# Reading a minibinder interface on dTDP-4-dehydrorhamnose 3,5-epimerase

A short helix and several neighbouring loops form the surface that this binder covers on dTDP-4-dehydrorhamnose 3,5-epimerase from Actinomycetes. The patch mixes nonpolar side chains, charged groups and exposed backbone. The binder, 63 residues long, meets it with two helices.

Target sequence: MRVAPTAVPGAYVITPDRLADDRGTFHESLRTDLLAEAIGRPFLPRQINYSVSHRNVLRGLHGVALPPGQAKYVSCVRGALRDVIVDLRTGSPAFGTHAVTELDAESGRCLFIPEGVAHGFLSLADDTCICYVVSTTYVPGTQINIDPLDPDLDLPWGFTEPPLISDRDAGAASLRETLAAGVLAEWRG

Starting binder sequence: GIEGMSKRKAERYLADLIFELLKLRKEGDPEADRKLEEAFAQLKIAREMPLSEEDLEEEAAEQ

Here is the predicted structure of the unmutated complex.
């Protein structure tokens, strides 16, 4: 397992060791012991979600308010996606900085996203399936949605045709409005 | 600063300031990081302020 930092402090790209033979491949997608060592704290899975998206679907930007916040371990089990995370922790030295990671089923790359960091993705293939291992179960009223096309963020989604975006995501507040609303997590160092 | 502002006015003022400072950081302003640290410290103070009557009237008008 290889772990690489991103421009967002506390977010990491995880590349598994893949074993292959004439029957196919095997890899360990999540080792919570090795992940805890790499990130310097435990990651305790509480819920696992799957989503399936058509090509050129854009989902995000999504965060979870503290308390409780939500750390995420994201993998692509079928297809490919371009993941974008944004540091929204107030007082972070990297506030407003984004990181882009391409996840696909062939590489098995995963992305660890700490609490207070927003996430979104552009689906690059038909029937792209994403596995989310998350640190909290659903808590009503904690969801944060931010306009993925916010000009202040100017995120490099990379689409060449207009993406399909849900009404909720398309109607989401700007980052500026969200910051003013006082719902973003504080950076803790 | 935010002296004399209601909570919501202070939060909006600081959000605008932070975005101008983020633009300056991107442009390489050597003071941007220090000013951002100060602006975020003030935002924390504003978030802990109680809502005023002015804040509540303004929120109702935005409905």
């Amino acid at each position: 397992m290889r772990v690489a930092p991103t421009a967002v402090p506390g977010a990491y790209v995880i590349t598994p060791d893949r074993l292959a033979d004439d029957r196919g491949t095997f890899h360990e997608s999540l080792r919570t012991d090795l992940l805890a060592e790499a990130i310097g704290r435990p990651f305790l899975p509480r819920q696992i979600n799957y989503s399936v998206s058509h090509r050129n679907v854009l989902r995000g930007l999504h965060g979870v308010a503290l308390p409780p916040g939500q750390a995420k371990y994201v993998s692509c089990v079928r297809g490919a996606l371009r993941d974008v995370i944004v540091d929204l922790r107030t007082g972070s030295p990297a506030f407003g900085t984004h990181a882009v990671t391409e996840l696909d089923a062939e590489s098995g790359r995963c992305l660890f996203i700490p609490e207070g960091v927003a996430h979104g993705f552009l689906s690059l293939a038909d029937d792209t399936c994403i596995c989310y291992v998350v640190s909290t179960t659903y808590v009503p009223g904690t969801q944060i949605n931010i306009d993925p096309l916010d000009p202040d963020l100017d995120l490099p989604w990379g689409f060449t045709e207009p993406p399909l975006i849900s009404d909720r995501d398309a109607g989401a507040a700007s980052l500026r409005e969200t910051l003013a609303a006082g719902v973003l997590a504080e950076w803790r160092g | 600063g935010i002296e004399g502002m209601s909570k919501r006015k202070a939060e909006r003022y600081l959000a605008d300031l932070i975005f101008e400072l983020l633009k300056l950081r991107k442009e390489g302003d050597p003071e941007a990081d220090r000013k951002l640290e100060e602006a975020f410290a003030q935002l924390k103070i504003a978030r802990e302020m109680p809502l005023s009557e002015e804040d509540l009237e303004e929120e109702a008008a935005e409905q």

All structures and binding outcomes here are computed predictions, and none has been measured. Each mutant is made from the running best, initially the starting design, and compared with it. Mutations are always in the binder.

## 1. F19N

Problem: F19, in the first helix, rests against the target's D152, L175, R176 and L179. Is predicted binding diminished in the F19N mutant?

Solution: Yes, greatly diminished. The model finds no reliable placement for the binder. Small, polar asparagine probably cannot cover the two target leucines as the ring does.

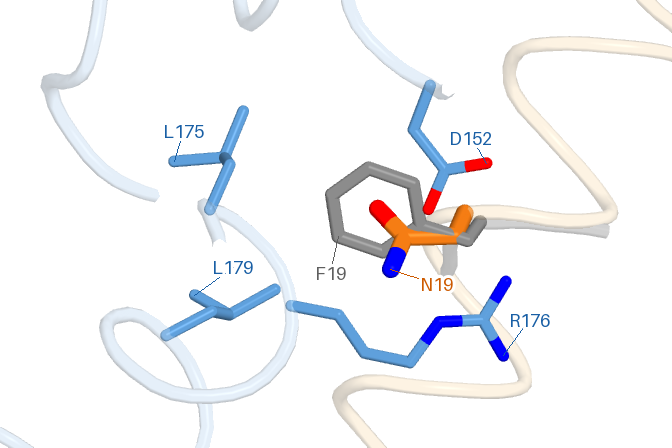
F19N laid onto the earlier design's pose, with the old side chain gray, the new one orange, and target residues D152, L175, R176 and L179 blue. These views use one predicted model apiece and draw its polar contacts as dashes; the text goes by what most predictions agree on, which may be fewer bonds.

## 2. F40L

Problem: F40, in the second helix, lies against the target's T90, G91 and F95. Might you tell whether F40L makes this a weaker binder?

Solution: Yes, a far weaker one in the prediction, with an uncertain binding position. Leucine is still hydrophobic, so the ring's size or flat shape probably matters against this loop.

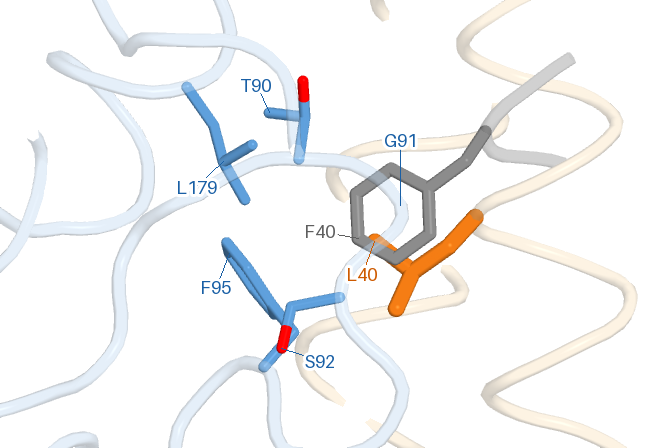
F40L beside target residues T90, G91, S92, F95 and L179.

## 3. R47Q

Problem: R47, in the second helix, leans on target G182 and hydrogen-bonds to the backbone of G182 and L184. What does R47Q do to binding?

Solution: It leaves predicted binding about unchanged and is not kept. Glutamine still meets G182 but forms neither hydrogen bond, which suggests that those bonds are dispensable.

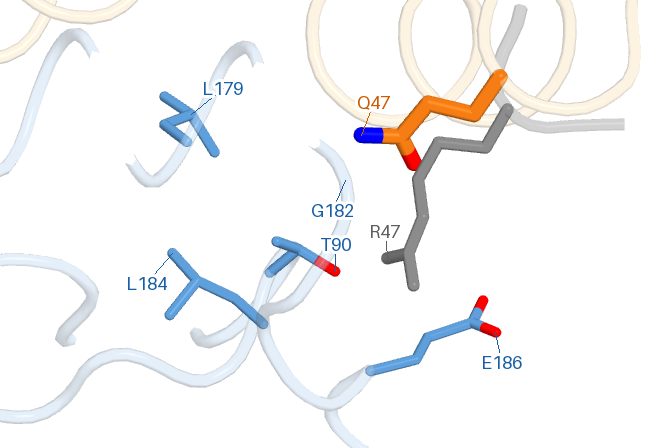
R47Q near target residues G182, L184 and E186.

## 4. F40I

Problem: F40I puts a branched aliphatic side chain where the ring meets target T90, G91 and F95. Does the binder become less sticky?

Solution: Yes, it is predicted to be much less sticky, and no dependable complex emerges. Like leucine, isoleucine probably lacks the reach and broad face needed here.

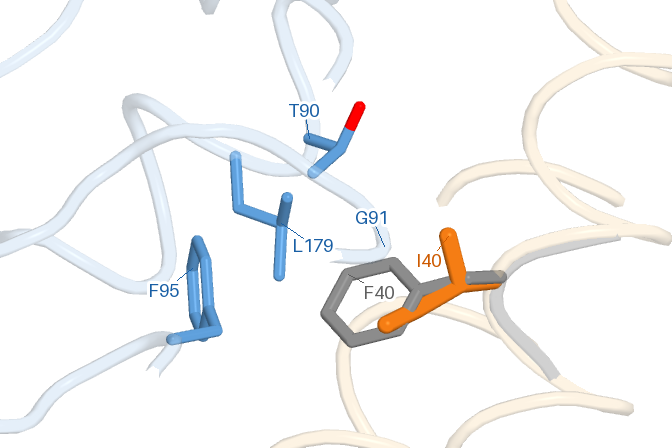
F40I laid onto the earlier design's pose, with target residues T90, G91, F95 and L179.

## 5. R8N

Problem: Consider R8N, at a first-helix position that only grazes target A181. Does it raise, lower or preserve binding?

Solution: It roughly preserves predicted binding, and the running best stays. Asparagine makes no lasting contact with the target, so the original touch probably contributes little.

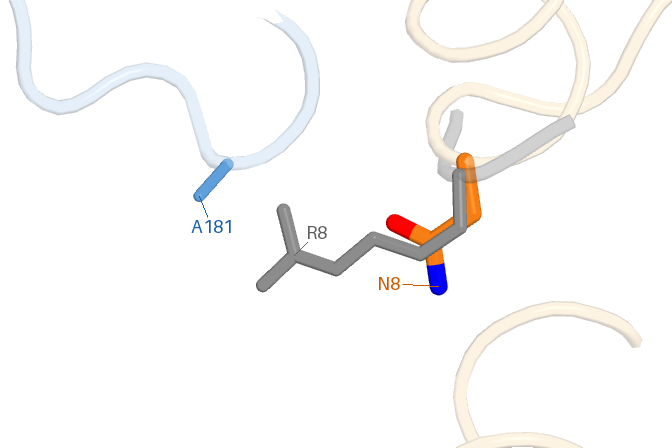
R8N beside target residue A181.

## 6. L22A

Problem: L22, in the first helix, sits against the ring of target F95. Is binding diminished in the L22A mutant?

Solution: Yes, predicted binding is sharply diminished. Alanine hardly reaches F95, and binder R47 loses both backbone hydrogen bonds. Binder I18 and F19 now meet F95, and binder E20 pairs with target R176, but these gains apparently cannot replace leucine's nonpolar bulk.

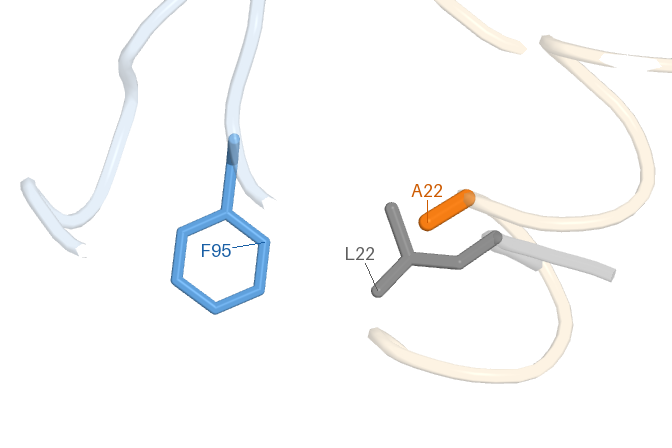
L22A beside target residue F95.

## 7. F40E

Problem: F40E places a carboxylate where the ring covers target T90, G91 and F95. Can you say whether this makes a weaker binder?

Solution: Yes, a much weaker one by prediction, with no trustworthy docking arrangement. Beyond the loss of the ring, burying a negative charge beside F95 is probably costly.

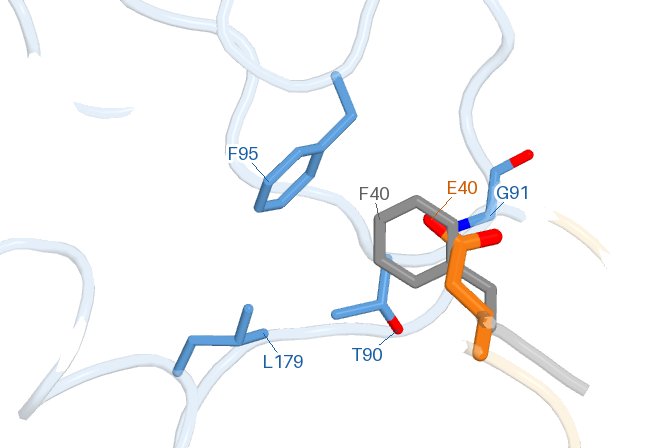
F40E with target residues T90, G91, F95 and L179.

## 8. A15K

Problem: A15, in the first helix, nestles against L179 and A180 of the target helix. Can you explain what A15K does to binding?

Solution: It severely impairs predicted binding, and the binder cannot be placed with confidence. The two helices likely approach closely enough to admit a methyl group but not a long, charged lysine.

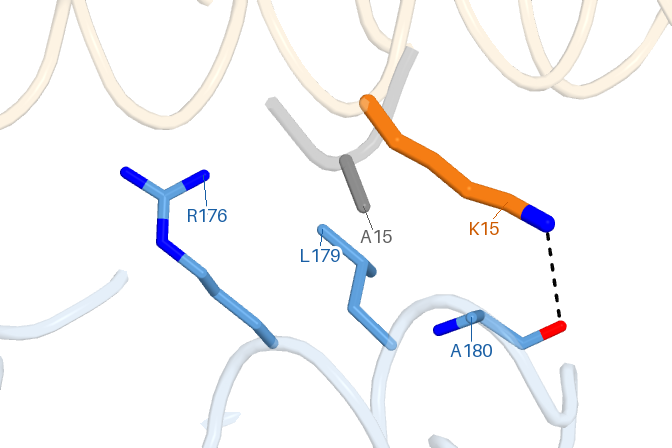
A15K facing target residues R176, L179 and A180.

## 9. E11P

Problem: E11, in the first helix, brushes target A180 and G182. With E11P, does the binder become less sticky?

Solution: No, it is modelled as about equally sticky, and E11 stays. Proline settles against A180, while binder R47 loses its hydrogen bond to target L184. Proline often disrupts helices, but may be tolerated this early in one.

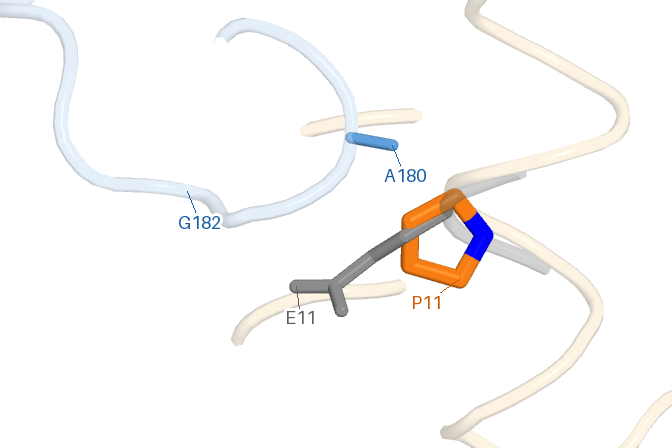
E11P near target residues A180 and G182.

## 10. R47A

Problem: Consider R47A, which shortens the side chain that reaches the backbone of target G182 and L184. Does it raise, lower or preserve binding?

Solution: It lowers predicted binding. Alanine has no consistent contact with the target. Since glutamine is tolerated, the loss probably reflects reach toward G182 more than charge or hydrogen bonding.

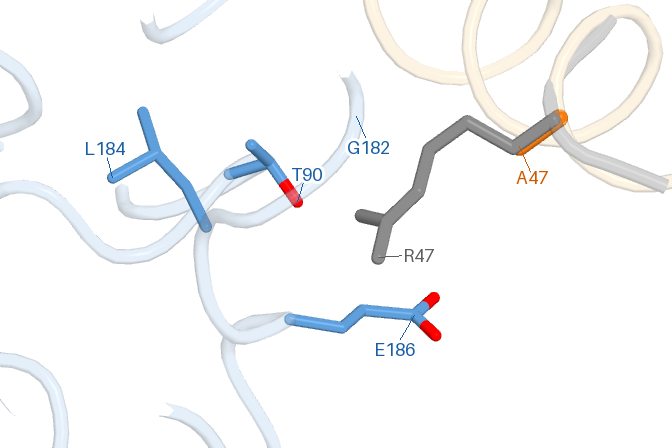
R47A with target residues T90, G182, L184 and E186.

## 11. D16M

Problem: D16, in the first helix, forms a salt bridge with target R176. Is binding diminished in the D16M mutant?

Solution: Yes, computed binding is diminished. Methionine only skims R176, and its uncharged side chain probably offers too little to replace the ion pair.

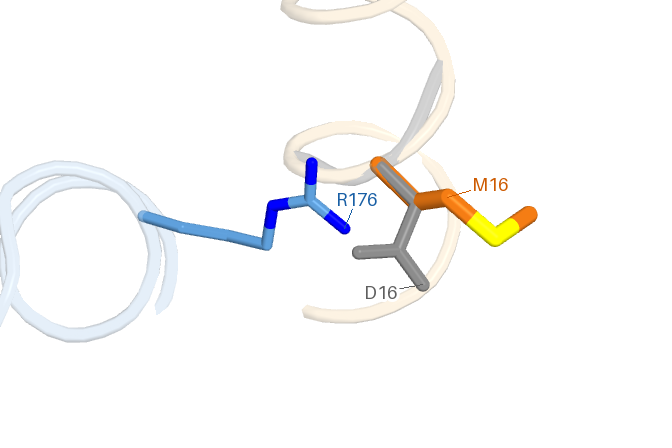
D16M beside target residue R176.

## 12. F40M

Problem: F40M offers target T90, G91 and F95 a flexible nonpolar chain in place of the ring they contact. Might this make a weaker binder?

Solution: Yes, it is predicted to be far weaker, although methionine meets the same residues. Binder K26 gains a salt bridge to target D154, while binder R25 and R47 lose backbone hydrogen bonds to target P93 and G182, respectively. These shifts do not clearly explain so large a drop. The missing aromatic face, common to every F40 replacement, is the likelier cause.

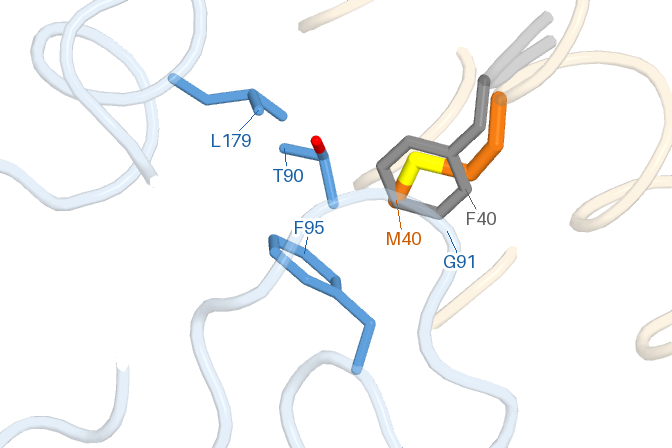
F40M against target residues T90, G91, F95 and L179.

## 13. I18R

Problem: I18, in the first helix, makes a nonpolar contact with target L179. What does I18R do to binding?

Solution: It greatly impairs modelled binding and leaves the binder's position unresolved. Arginine probably brings too much length and charge into a hydrophobic part of the interface.

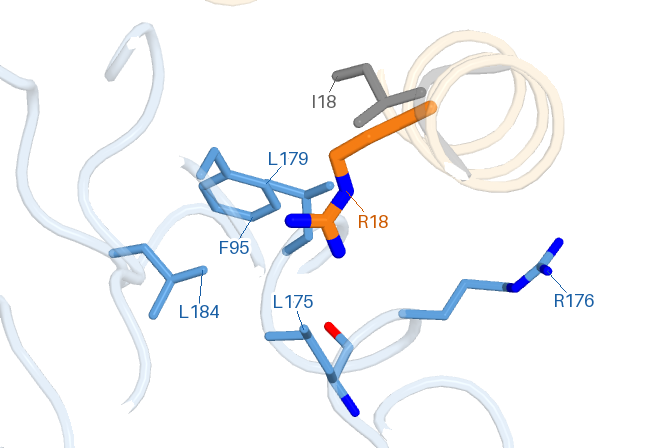
I18R laid onto the earlier design's pose, with target residues F95, L175, R176, L179 and L184.

## 14. E11Q

Problem: E11Q turns the carboxylate that lightly touches target A180 and G182 into an amide. Does the binder become less sticky?

Solution: No, it is predicted to become stickier, and this mutant is now the running best. Glutamine rests on A180 and hydrogen-bonds to its backbone. Unlike glutamate, it can donate a hydrogen bond to a carbonyl near the end of the target helix. That ability, or the removal of a negative charge there, may explain the gain.

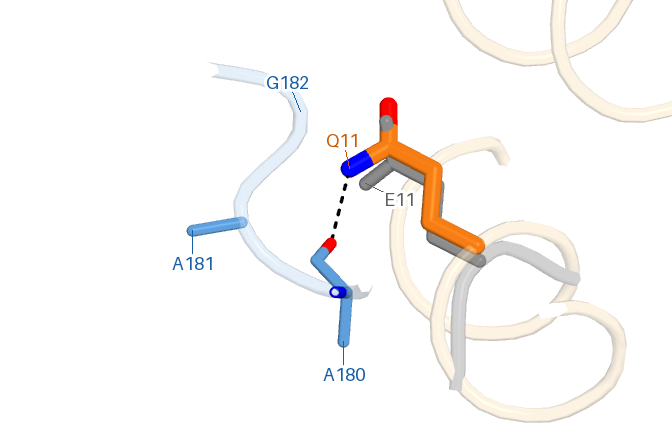
E11Q beside target residues A180, A181 and G182.

## 15. F19M

Problem: With Q11 in place, consider F19M, which replaces the ring lying against target D152, L175, R176 and L179. Does it raise, lower or preserve binding?

Solution: It raises predicted binding, making E11Q/F19M the running best. Methionine keeps the same partners. Binder R47 gains a salt bridge with target E186, and binder R25 loses its hydrogen bond to target P93. A flexible chain may fit better than the ring while supplying the nonpolar surface that asparagine lacks.

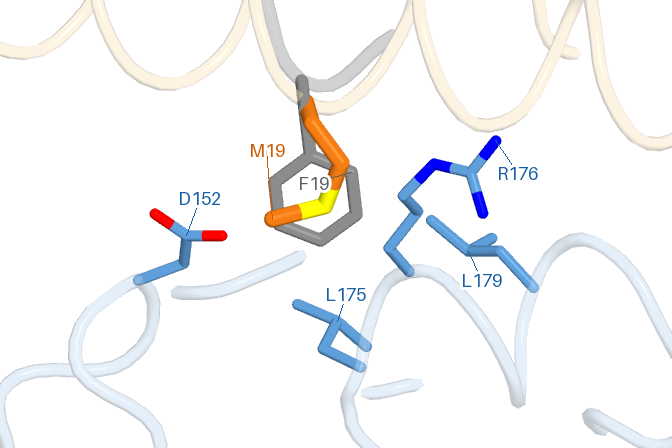
F19M among target residues D152, L175, R176 and L179.

## 16. R47K

Problem: R47 now pairs with target E186 as well as bonding to the backbone of G182 and L184. Is binding diminished in the R47K mutant?

Solution: No, predicted binding is about the same, and R47 stays. Lysine retains contact with G182, the L184 hydrogen bond and the E186 salt bridge. This fits the idea that several long, polar side chains can serve here.

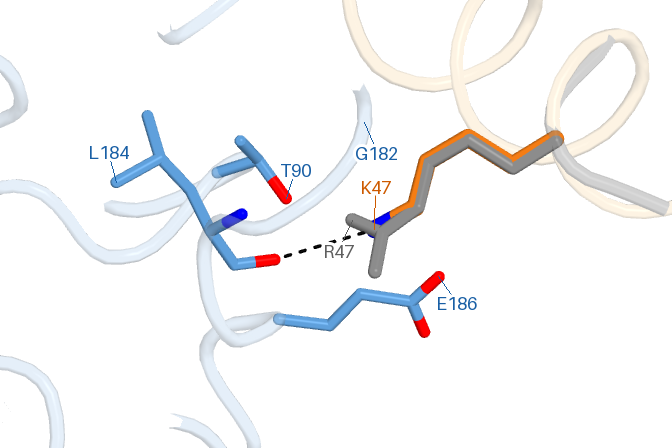
R47K with target residues T90, G182, L184 and E186.

## 17. L17I

Problem: L17, in the first helix, has no persistent contact with the target. Could you tell whether L17I makes a weaker binder?

Solution: Not weaker, just about equivalent in the prediction, so it is not carried forward. Isoleucine also stays clear of the target, which probably explains why the swap matters little.

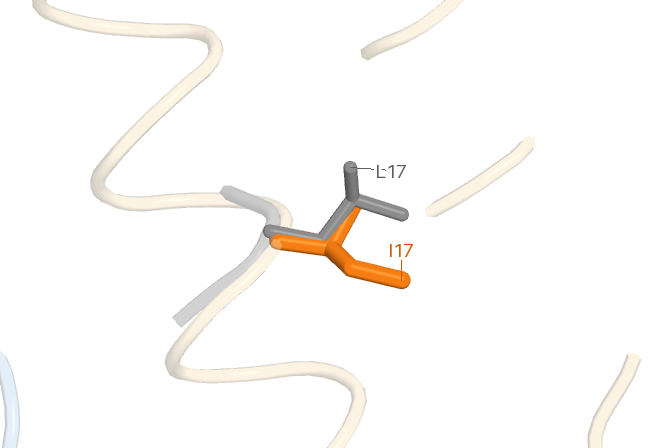
L17I, with no target residue close enough to be drawn.

## 18. L22R

Problem: L22R puts a charged side chain where leucine meets target F95. What does it do to binding?

Solution: It heavily impairs predicted binding, and no convincing complex is found. Together with L22A, this suggests that F95 needs a neighbour that is both sizeable and nonpolar.

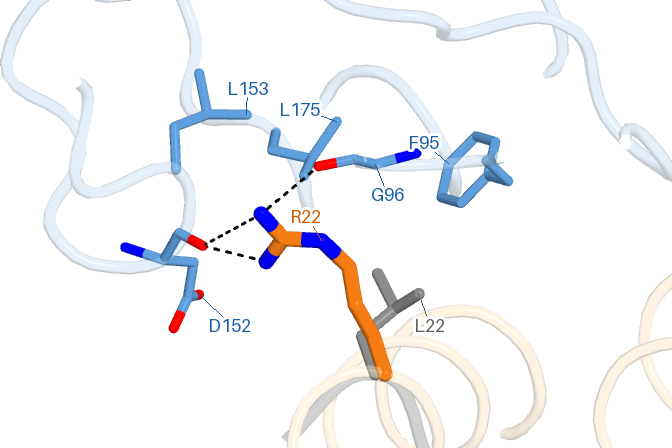
L22R near target residues F95, G96, D152, L153 and L175.

## The resulting design and what the target wants

The best design overall is E11Q/F19M, which is predicted to bind far better than the starting design and has a confidently modelled interface.

Final binder sequence: GIEGMSKRKAQRYLADLIMELLKLRKEGDPEADRKLEEAFAQLKIAREMPLSEEDLEEEAAEQ

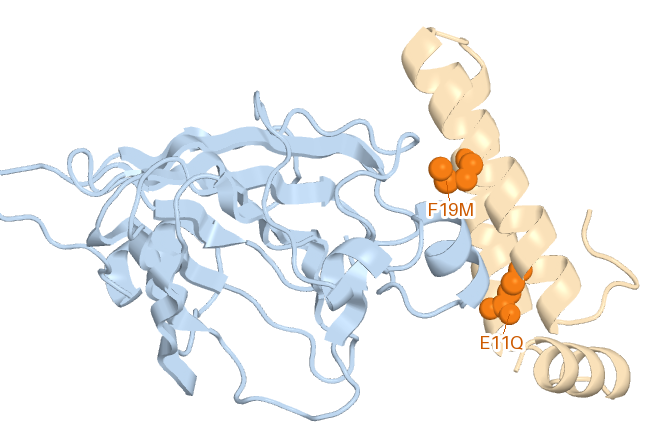
The whole final complex, with the target pale blue, the binder pale orange and the side chains changed by E11Q/F19M as orange spheres.

The predictions favor a closely fitted hydrophobic centre over the target's F95, L175 and L179. On the binder, this means phenylalanine at 40, where even other nonpolar residues fare badly, along with leucine at 22, isoleucine at 18 and a small alanine at 15. At 19, methionine is preferred to phenylalanine.

Around that centre, they favor glutamine at 11 against target A180, although its hydrogen bond is not evident in the final model. They also favor aspartate at 16 opposite target R176, and a long polar residue at 47 that reaches target G182. The final model pairs binder K23, K26 and K44 with target D152, D154 and E186, respectively, but no mutant tests those lysines. Binder positions 8 and 17 tolerate the swaps tried.

The predictions argue against putting charge into the centre, shrinking position 22 or 47 to alanine, making 19 small and polar, removing the acid at 16, or giving up the ring at 40.